Engineer: What is the target, and what are we starting from?

Analyst: The target is a bacterial cupin 2 domain-containing protein, possibly one domain of a longer chain; cupins are named for their small β-barrel fold. The binder is a nanobody, a single antibody domain that mostly binds through three loops, CDR1, CDR2 and CDR3. Both chains are numbered sequentially from their first residue, so antibody numbering schemes don't apply.

Target sequence: MSNLFADLPPEGAAEEAFATLLTAPGARIERIVSRGQASPPGFWYDQDEDEWVAVLAGAATLRFEDTPAPLNLTAGDHVWIAAHRRHRVEATADPTIWLAVHLARG
Starting binder sequence: QVQLVESGGGLVQAGGSLRLSCAASGSTSNIIVMGWYRQAPGKQRELVAAIYRSGSIYYADSVKGRFTLSRDNAKNTVYLQMNSLKPEDTAVYYCNVLTYEIYWGQGTQVTVSS

Predicted structure:
Amino acid sequence: MSNLFADLPPEGAAEEAFATLLTAPGARIERIVSRGQASPPGFWYDQDEDEWVAVLAGAATLRFEDTPAPLNLTAGDHVWIAAHRRHRVEATADPTIWLAVHLARG
Amino acid sequence: QVQLVESGGGLVQAGGSLRLSCAASGSTSNIIVMGWYRQAPGKQRELVAAIYRSGSIYYADSVKGRFTLSRDNAKNTVYLQMNSLKPEDTAVYYCNVLTYEIYWGQGTQVTVSS
């Protein structure tokens, strides 16, 4: 199956679903499906790679530790997250489908 | 579609209190964020407070300790209790709701006189 909107995890899934779509030198592309999940209290992502992420369907709220206001995203919105920029997911709609590109630091 | 009904604004003396209300109706089952923004004349719109589906709450530093955001899930209503009001709190306050789309209320004027 090559459709990003197909084969979603079942409703009520406890965790987000991550599927690697492509691995290449210096890059990894994945689909993420959220069904209302949010980052646990106190949890912040702190990643070694740069990430470009887009919302293909649904809606989400991100929060960056260095920015007081949260960032609301709807379908078509995208964001660049530099390596080690600490962030968390505050809310996701059910379903929310993300496309993420992870890039090794150059 | 989501419709938003705001109420509770008005004129108050510094040090006073107001309580804003925003009721959401329509397709409300997928609301993931409810909150308030404000915009003073000549200034950019700023986020004041937001409550997420998880129950987590964000407050802007300028209102922390003075404003309290709360939610009545049964009524899909969010309340902003504004205490110890200052002239710099004078603005149009907008209810904001995120579902699959972003919705804005019409705005309610809050004026804090010296």

Engineer: Where on the target does the binder sit, and how solid is this information?

Analyst: The site combines strand residues, including A59, T61, R63, N72, E90 and A91, with loop residues such as G58, P68, P70, A93 and D94. It offers small, fairly flat patches beside polar and charged groups. Every structure and outcome we discuss is computed, not measured. The starting binder has no reliably modelled pose, so its contacts are unknown. It serves as the first baseline.

Engineer: Start in CDR3. If we make L98A, do we lose affinity?

Analyst: L98 is a greasy side chain whose contacts can't be read from the baseline. Yes, predicted affinity falls, and the baseline stays. The variant has no dependable pose either. Alanine is much smaller, so lost nonpolar surface is a plausible reason.

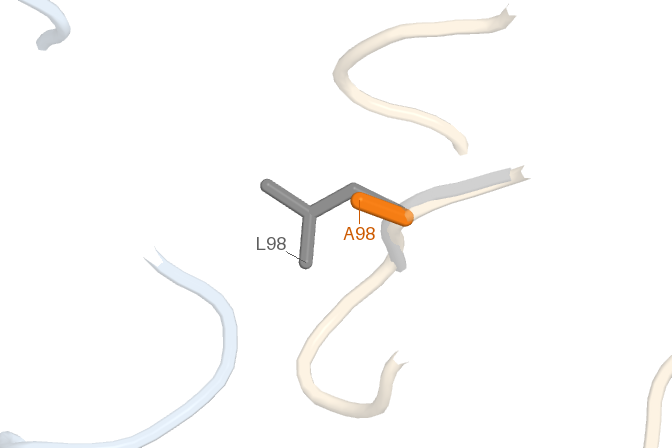
L98A, with the old side chain in gray and the new one in orange; target residues would be blue, but none is close enough to be drawn. In every panel, a dashed line is a polar contact in that particular model; the text counts only contacts that most of the models share.

Engineer: Now CDR2. Does Y58T reduce binding to the target?

Analyst: Y58 is large and aromatic, with a hydroxyl at its tip; what it touches is again unresolved. Yes, the mutation is predicted to reduce binding, so the baseline is unchanged. T58 can't be placed with confidence. Threonine is polar but short, and may not reach far enough.

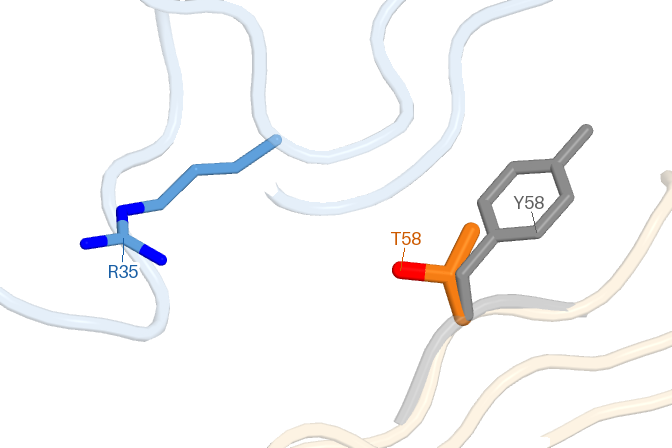
Y58T, old side chain gray and new one orange, with the target's R35 in blue.

Engineer: True or false: relative to the baseline, I32T in CDR1 together with Y100I in CDR3 would favor binding to the target.

Analyst: Neither I32 nor Y100 has a trustworthy contact to describe yet. False; the pair is predicted to disfavor binding, and we keep the baseline. The new residues aren't confidently placed. One swap shrinks a greasy side chain and the other removes an aromatic ring and its hydroxyl; this variant can't say which matters more.

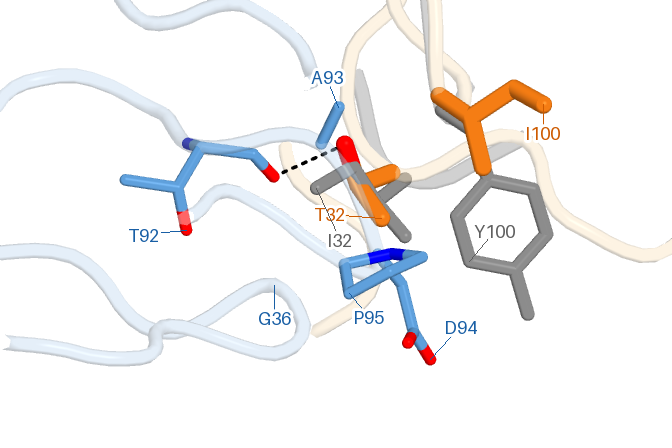
I32T and Y100I, shown with the target's G36, T92, A93, D94 and P95.

Engineer: I was wondering whether you might tell me if Y100F alone makes this a weaker binder of the target.

Analyst: Y100's partners are still unknown in this baseline. Yes, a weaker binder is predicted, and the baseline holds its place. F100 has no clear pose. Phenylalanine keeps the ring and loses only the hydroxyl, which suggests that the polar tip matters here.

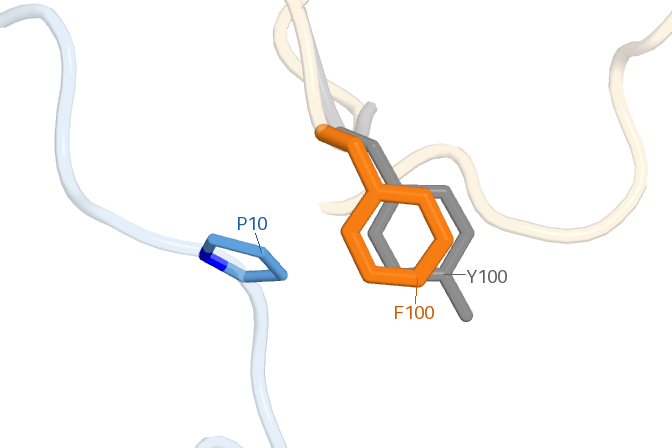
Y100F, old side chain gray and new one orange, near the target's P10.

Engineer: Rate N30G, in CDR1: helps, hurts, or neutral?

Analyst: N30 is a small polar residue, with no contacts we can assign so far. It hurts, by prediction, and the baseline remains. G30 isn't reliably positioned. Glycine has no side chain, so any polar contact asparagine makes through its own would disappear.

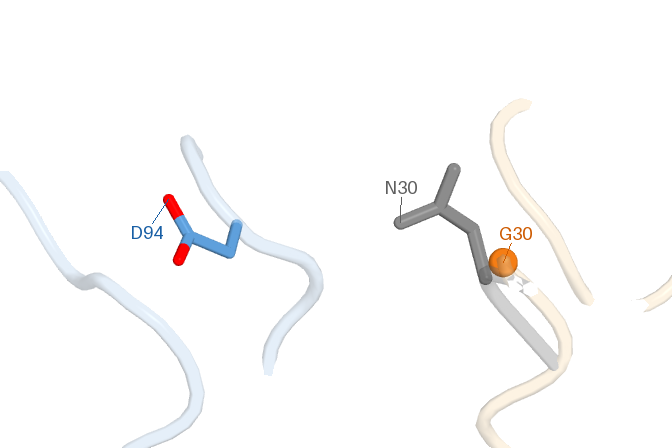
N30G, drawn with the target's D94.

Engineer: Is I32T combined with Y100V likely to make the binder stickier toward the target?

Analyst: The old pair is I32 and Y100 again, with contacts still unresolved. No, it is predicted to be less sticky, and the baseline stands. The variant's pose is uncertain too. Like isoleucine, valine lacks tyrosine's ring and hydroxyl. Y100F hints that position 100 contributes to the loss, but I32T hasn't been separated out.

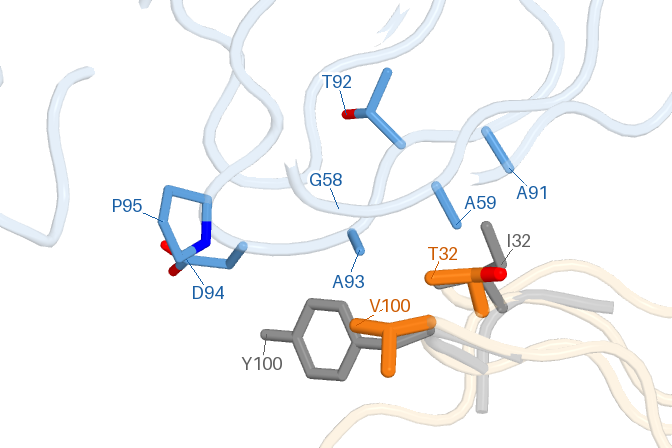
I32T and Y100V beside the target's G58, A59, A91, T92, A93, D94 and P95.

Engineer: If we make Y52R in CDR2, do we lose affinity?

Analyst: Y52 is another aromatic residue without a dependable contact in this baseline. No, predicted affinity is about the same, so the baseline isn't replaced. Here the new residue can be placed: R52 packs against the target's E90 and forms a salt bridge with it, but also lies near R63, which carries the same charge. The attraction and repulsion may roughly cancel.

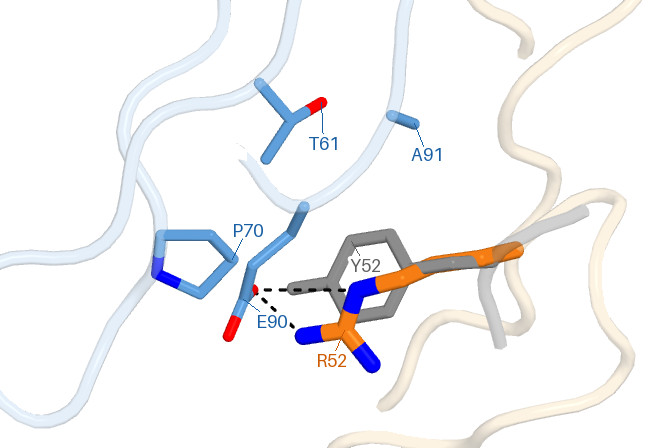
Y52R, with the target's T61, P70, E90 and A91 in blue.

Engineer: Does E101Q, in CDR3, reduce binding to the target?

Analyst: E101 is negatively charged, and no contact can be assigned to it. Yes, binding is predicted to drop, and we stay with the baseline. Q101 has no confident placement. The mutation removes a charge at similar size, but the contacts don't explain why that costs anything.

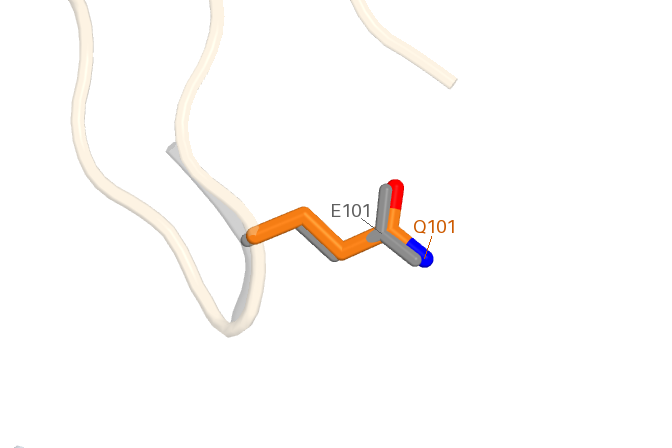
E101Q, old side chain gray and new one orange; no target residue is close enough to be drawn.

Engineer: True or false: relative to the baseline, V33L in CDR1 with R53S in CDR2 would favor binding to the target.

Analyst: V33 is small and greasy, R53 long and positively charged; neither has a known partner. True: the pair is predicted to bind better, and this variant becomes the baseline. The pose is now readable. L33 makes slight contact with the target's T61 and N72, and S53 grazes A91. Such light contacts explain little, and the two effects aren't separated here.

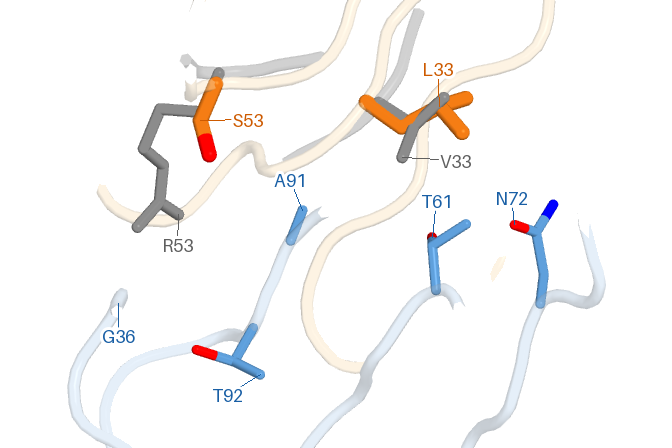
V33L and R53S, with the target's G36, T61, N72, A91 and T92.

Engineer: From that new baseline, I was wondering whether you might tell me if L33Y makes a weaker binder of the target.

Analyst: L33 only lightly meets T61 and N72. Yes, a much weaker binder is predicted, so the baseline keeps L33. The confident pose is lost as well. Tyrosine is considerably bulkier, and may not fit in this spot.

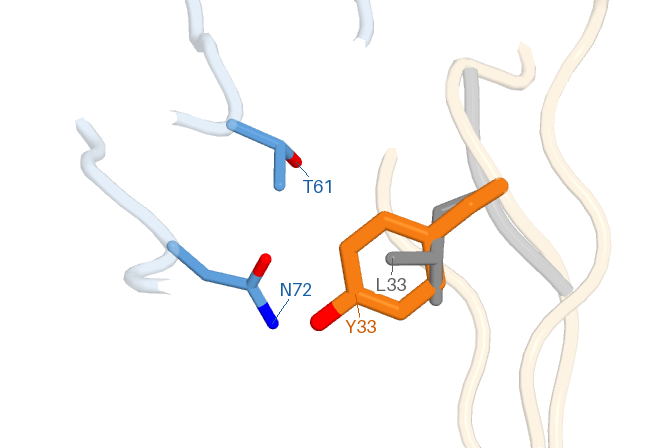
L33Y beside the target's T61 and N72.

Engineer: Rate S53R, which puts the arginine back: helps, hurts, or neutral?

Analyst: S53 just grazes the target's small A91. It hurts, with a large predicted loss, and S53 stays in the baseline. R53 has no reliable pose. With L33 held fixed, this isolates position 53 and favors serine there. A long, charged side chain may simply be a poor fit beside a small alanine.

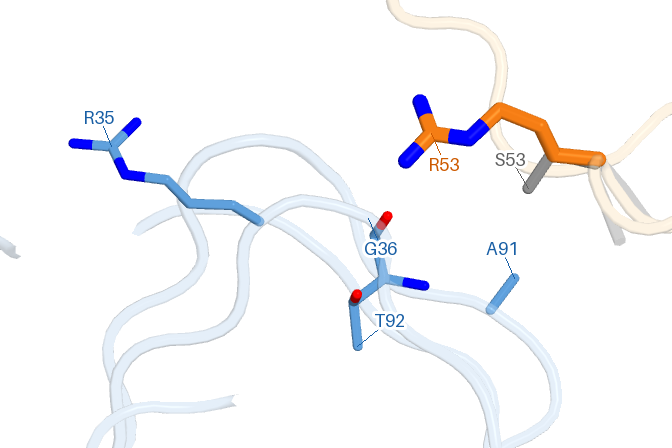
S53R, drawn with the target's R35, G36, A91 and T92.

Engineer: Is N30G likely to make the binder stickier toward the target, now that the baseline has changed?

Analyst: This time N30's role is visible: it packs against A93, and its side chain hydrogen-bonds to the backbone of D94. No, the variant is predicted to be far less sticky, and the baseline is kept. G30 can't be placed confidently. Glycine has no side chain with which to make that hydrogen bond, which probably accounts for some of the loss.

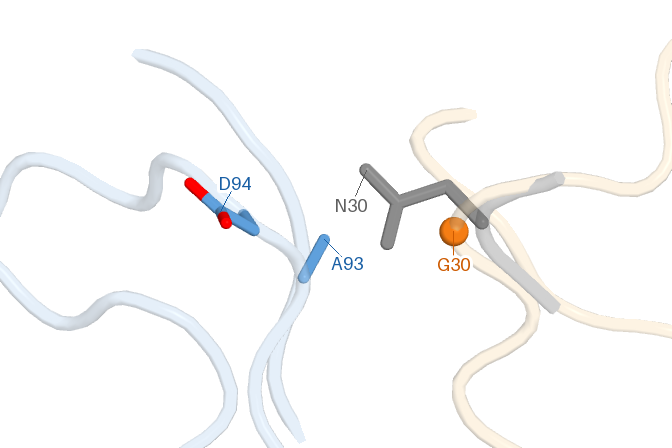
N30G, with the target's A93 and D94 in blue.

Engineer: If we make Y100R, do we lose affinity?

Analyst: Y100 packs against the target's G58, A93, D94 and P95, and its side chain hydrogen-bonds to D94's backbone. Yes, predicted affinity falls sharply, and Y100 remains in the baseline. No trustworthy pose survives. Arginine's positive charge might seem suited to acidic D94, but it lacks the aromatic ring, and that packing seems hard to replace.

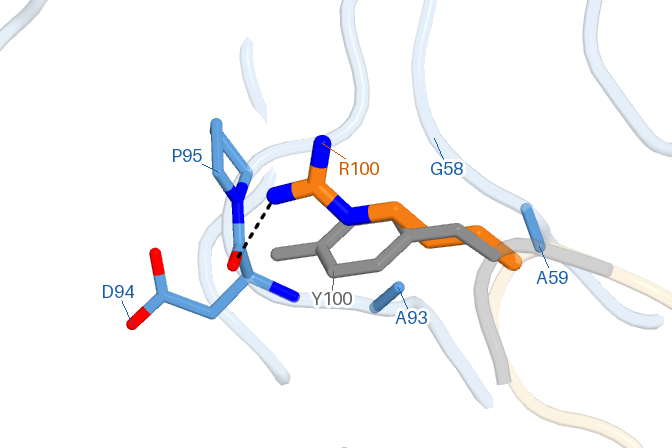
Y100R near the target's G58, A59, A93, D94 and P95.

Engineer: Does Y52H in CDR2, made together with N96T in CDR3, reduce binding to the target?

Analyst: Y52 packs against T61, P70, E90 and A91, while N96 has only a marginal contact with N72. Yes, the pair is predicted to reduce binding greatly, and the baseline is retained. Neither new residue has a clear placement. Histidine is smaller than tyrosine and may cover less of that surface, but the mutations come together, so the blame can't be assigned.

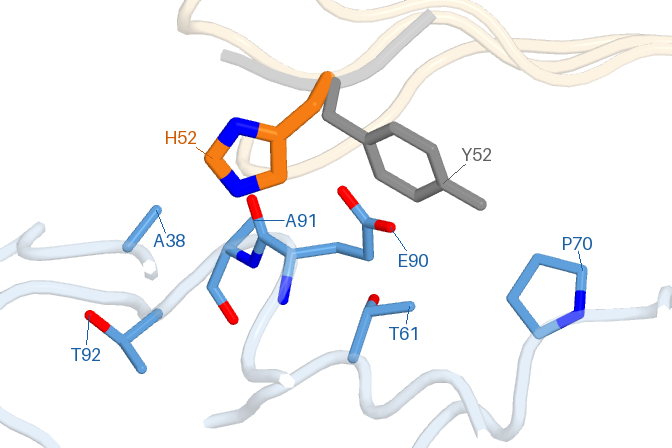
Y52H and N96T, with the target's A38, T61, P70, E90, A91 and T92.

Engineer: True or false: relative to the baseline, Y58M would favor binding to the target.

Analyst: Y58 packs over the target's P68, A69 and P70. False; it is predicted to disfavor binding strongly, so the baseline still carries Y58. M58 has no dependable pose. Methionine has length but is nonpolar, so it may be a poor match for the polar groups nearby.

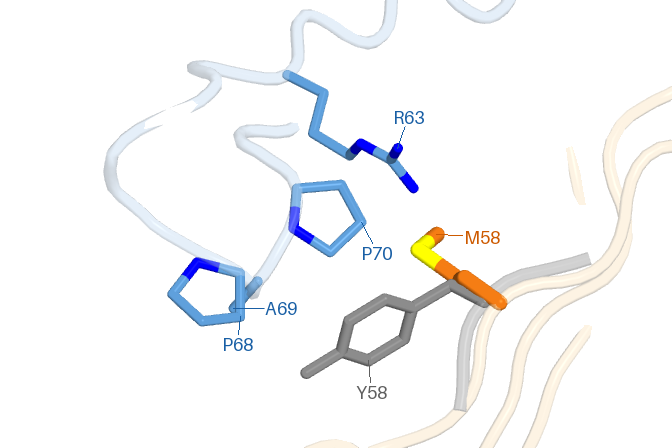
Y58M beside the target's R63, P68, A69 and P70.

Engineer: I was wondering whether you might tell me if Y58Q makes this a weaker binder of the target.

Analyst: The old residue is the same Y58, resting on P68, A69 and P70. Not weaker; much stronger, by prediction, and this variant becomes the baseline. Q58 packs against R63, hydrogen-bonds to it, and makes a side-chain hydrogen bond to P68's backbone. Elsewhere, I102 gains packing on N72, while N30 loses its contacts with A93 and D94, and Y52 loses its packing on P70. Glutamine pairs reach with a polar end, which threonine and methionine each only half supply.

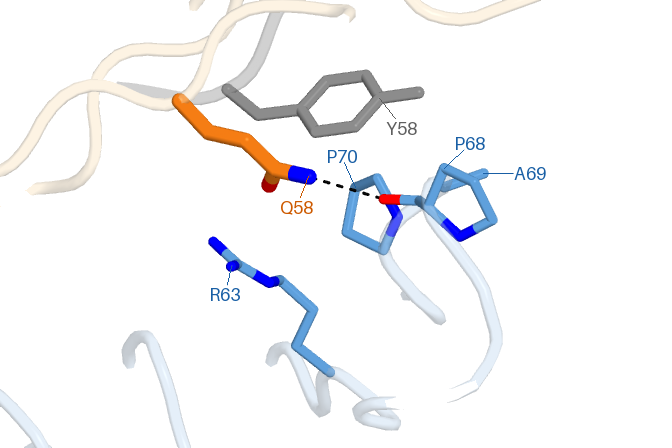
Y58Q, with the target's R63, P68, A69 and P70.

Engineer: With Q58 in the baseline, rate L33T: helps, hurts, or neutral?

Analyst: L33 still has just its faint contact with T61 and N72. It helps, by prediction, and the variant takes over as the baseline. T33 hydrogen-bonds to T61. Y52 now packs on R63 and P70 but no longer on A91, and S54 gains a backbone-to-backbone hydrogen bond with E90. A compact polar side chain probably suits polar T61 better than leucine does.

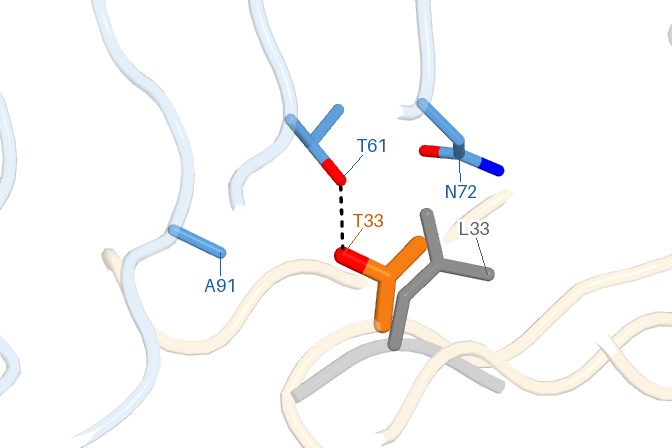
L33T, with the target's T61, N72 and A91.

Engineer: So where does that leave the best design?

Analyst: It is this L33T variant, predicted to be far better than the start. Its changes from the starting binder are V33T, R53S and Y58Q, and its modelled interface is confident.

Final binder sequence: QVQLVESGGGLVQAGGSLRLSCAASGSTSNIITMGWYRQAPGKQRELVAAIYSSGSIQYADSVKGRFTLSRDNAKNTVYLQMNSLKPEDTAVYYCNVLTYEIYWGQGTQVTVSS

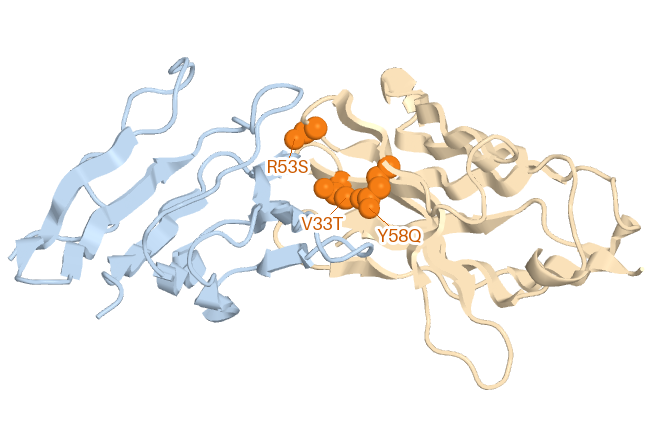
The whole final complex, target pale blue and binder pale orange, with the side chains that differ from the start as orange spheres.

Engineer: What does this target want from a binder?

Analyst: The predictions favor a polar CDR2. Position 58 wants a side chain with both reach and hydrogen-bonding ability: glutamine meets R63 and P68, while tyrosine, threonine and methionine all rank lower. S54 and S56 hydrogen-bond to E90. Position 53 favors small serine over arginine. Y52 packs across T61, R63, P70 and E90; arginine there was neutral in the starting binder, and histidine was tested only alongside N96T.

In CDR1, position 33 favors compact, polar threonine over leucine, and bulky tyrosine should be avoided. I32 packs on A59, A60 and neighboring strand residues, so a greasy side chain looks sensible, though I32T was never tested alone. N30 is less settled: glycine hurt in both earlier baselines, yet N30's contacts are absent from the final pose.

In CDR3, keep Y100: its ring packs on G58 and A93, its side chain hydrogen-bonds to D94's backbone, and no replacement tried was favored. L98 packs on A59 and N72, and trimming it to alanine hurt. I102 adds packing on N72 and T74, and N96 hydrogen-bonds to N72. Keep E101 too, though its contacts don't tell us why.

Overall, the predictions favor polar side chains facing R63, T61 and E90, with greasy or aromatic ones over the small residues around A59 and A93. They count against bulk at 33 and 53, and against losing the tyrosine at 100.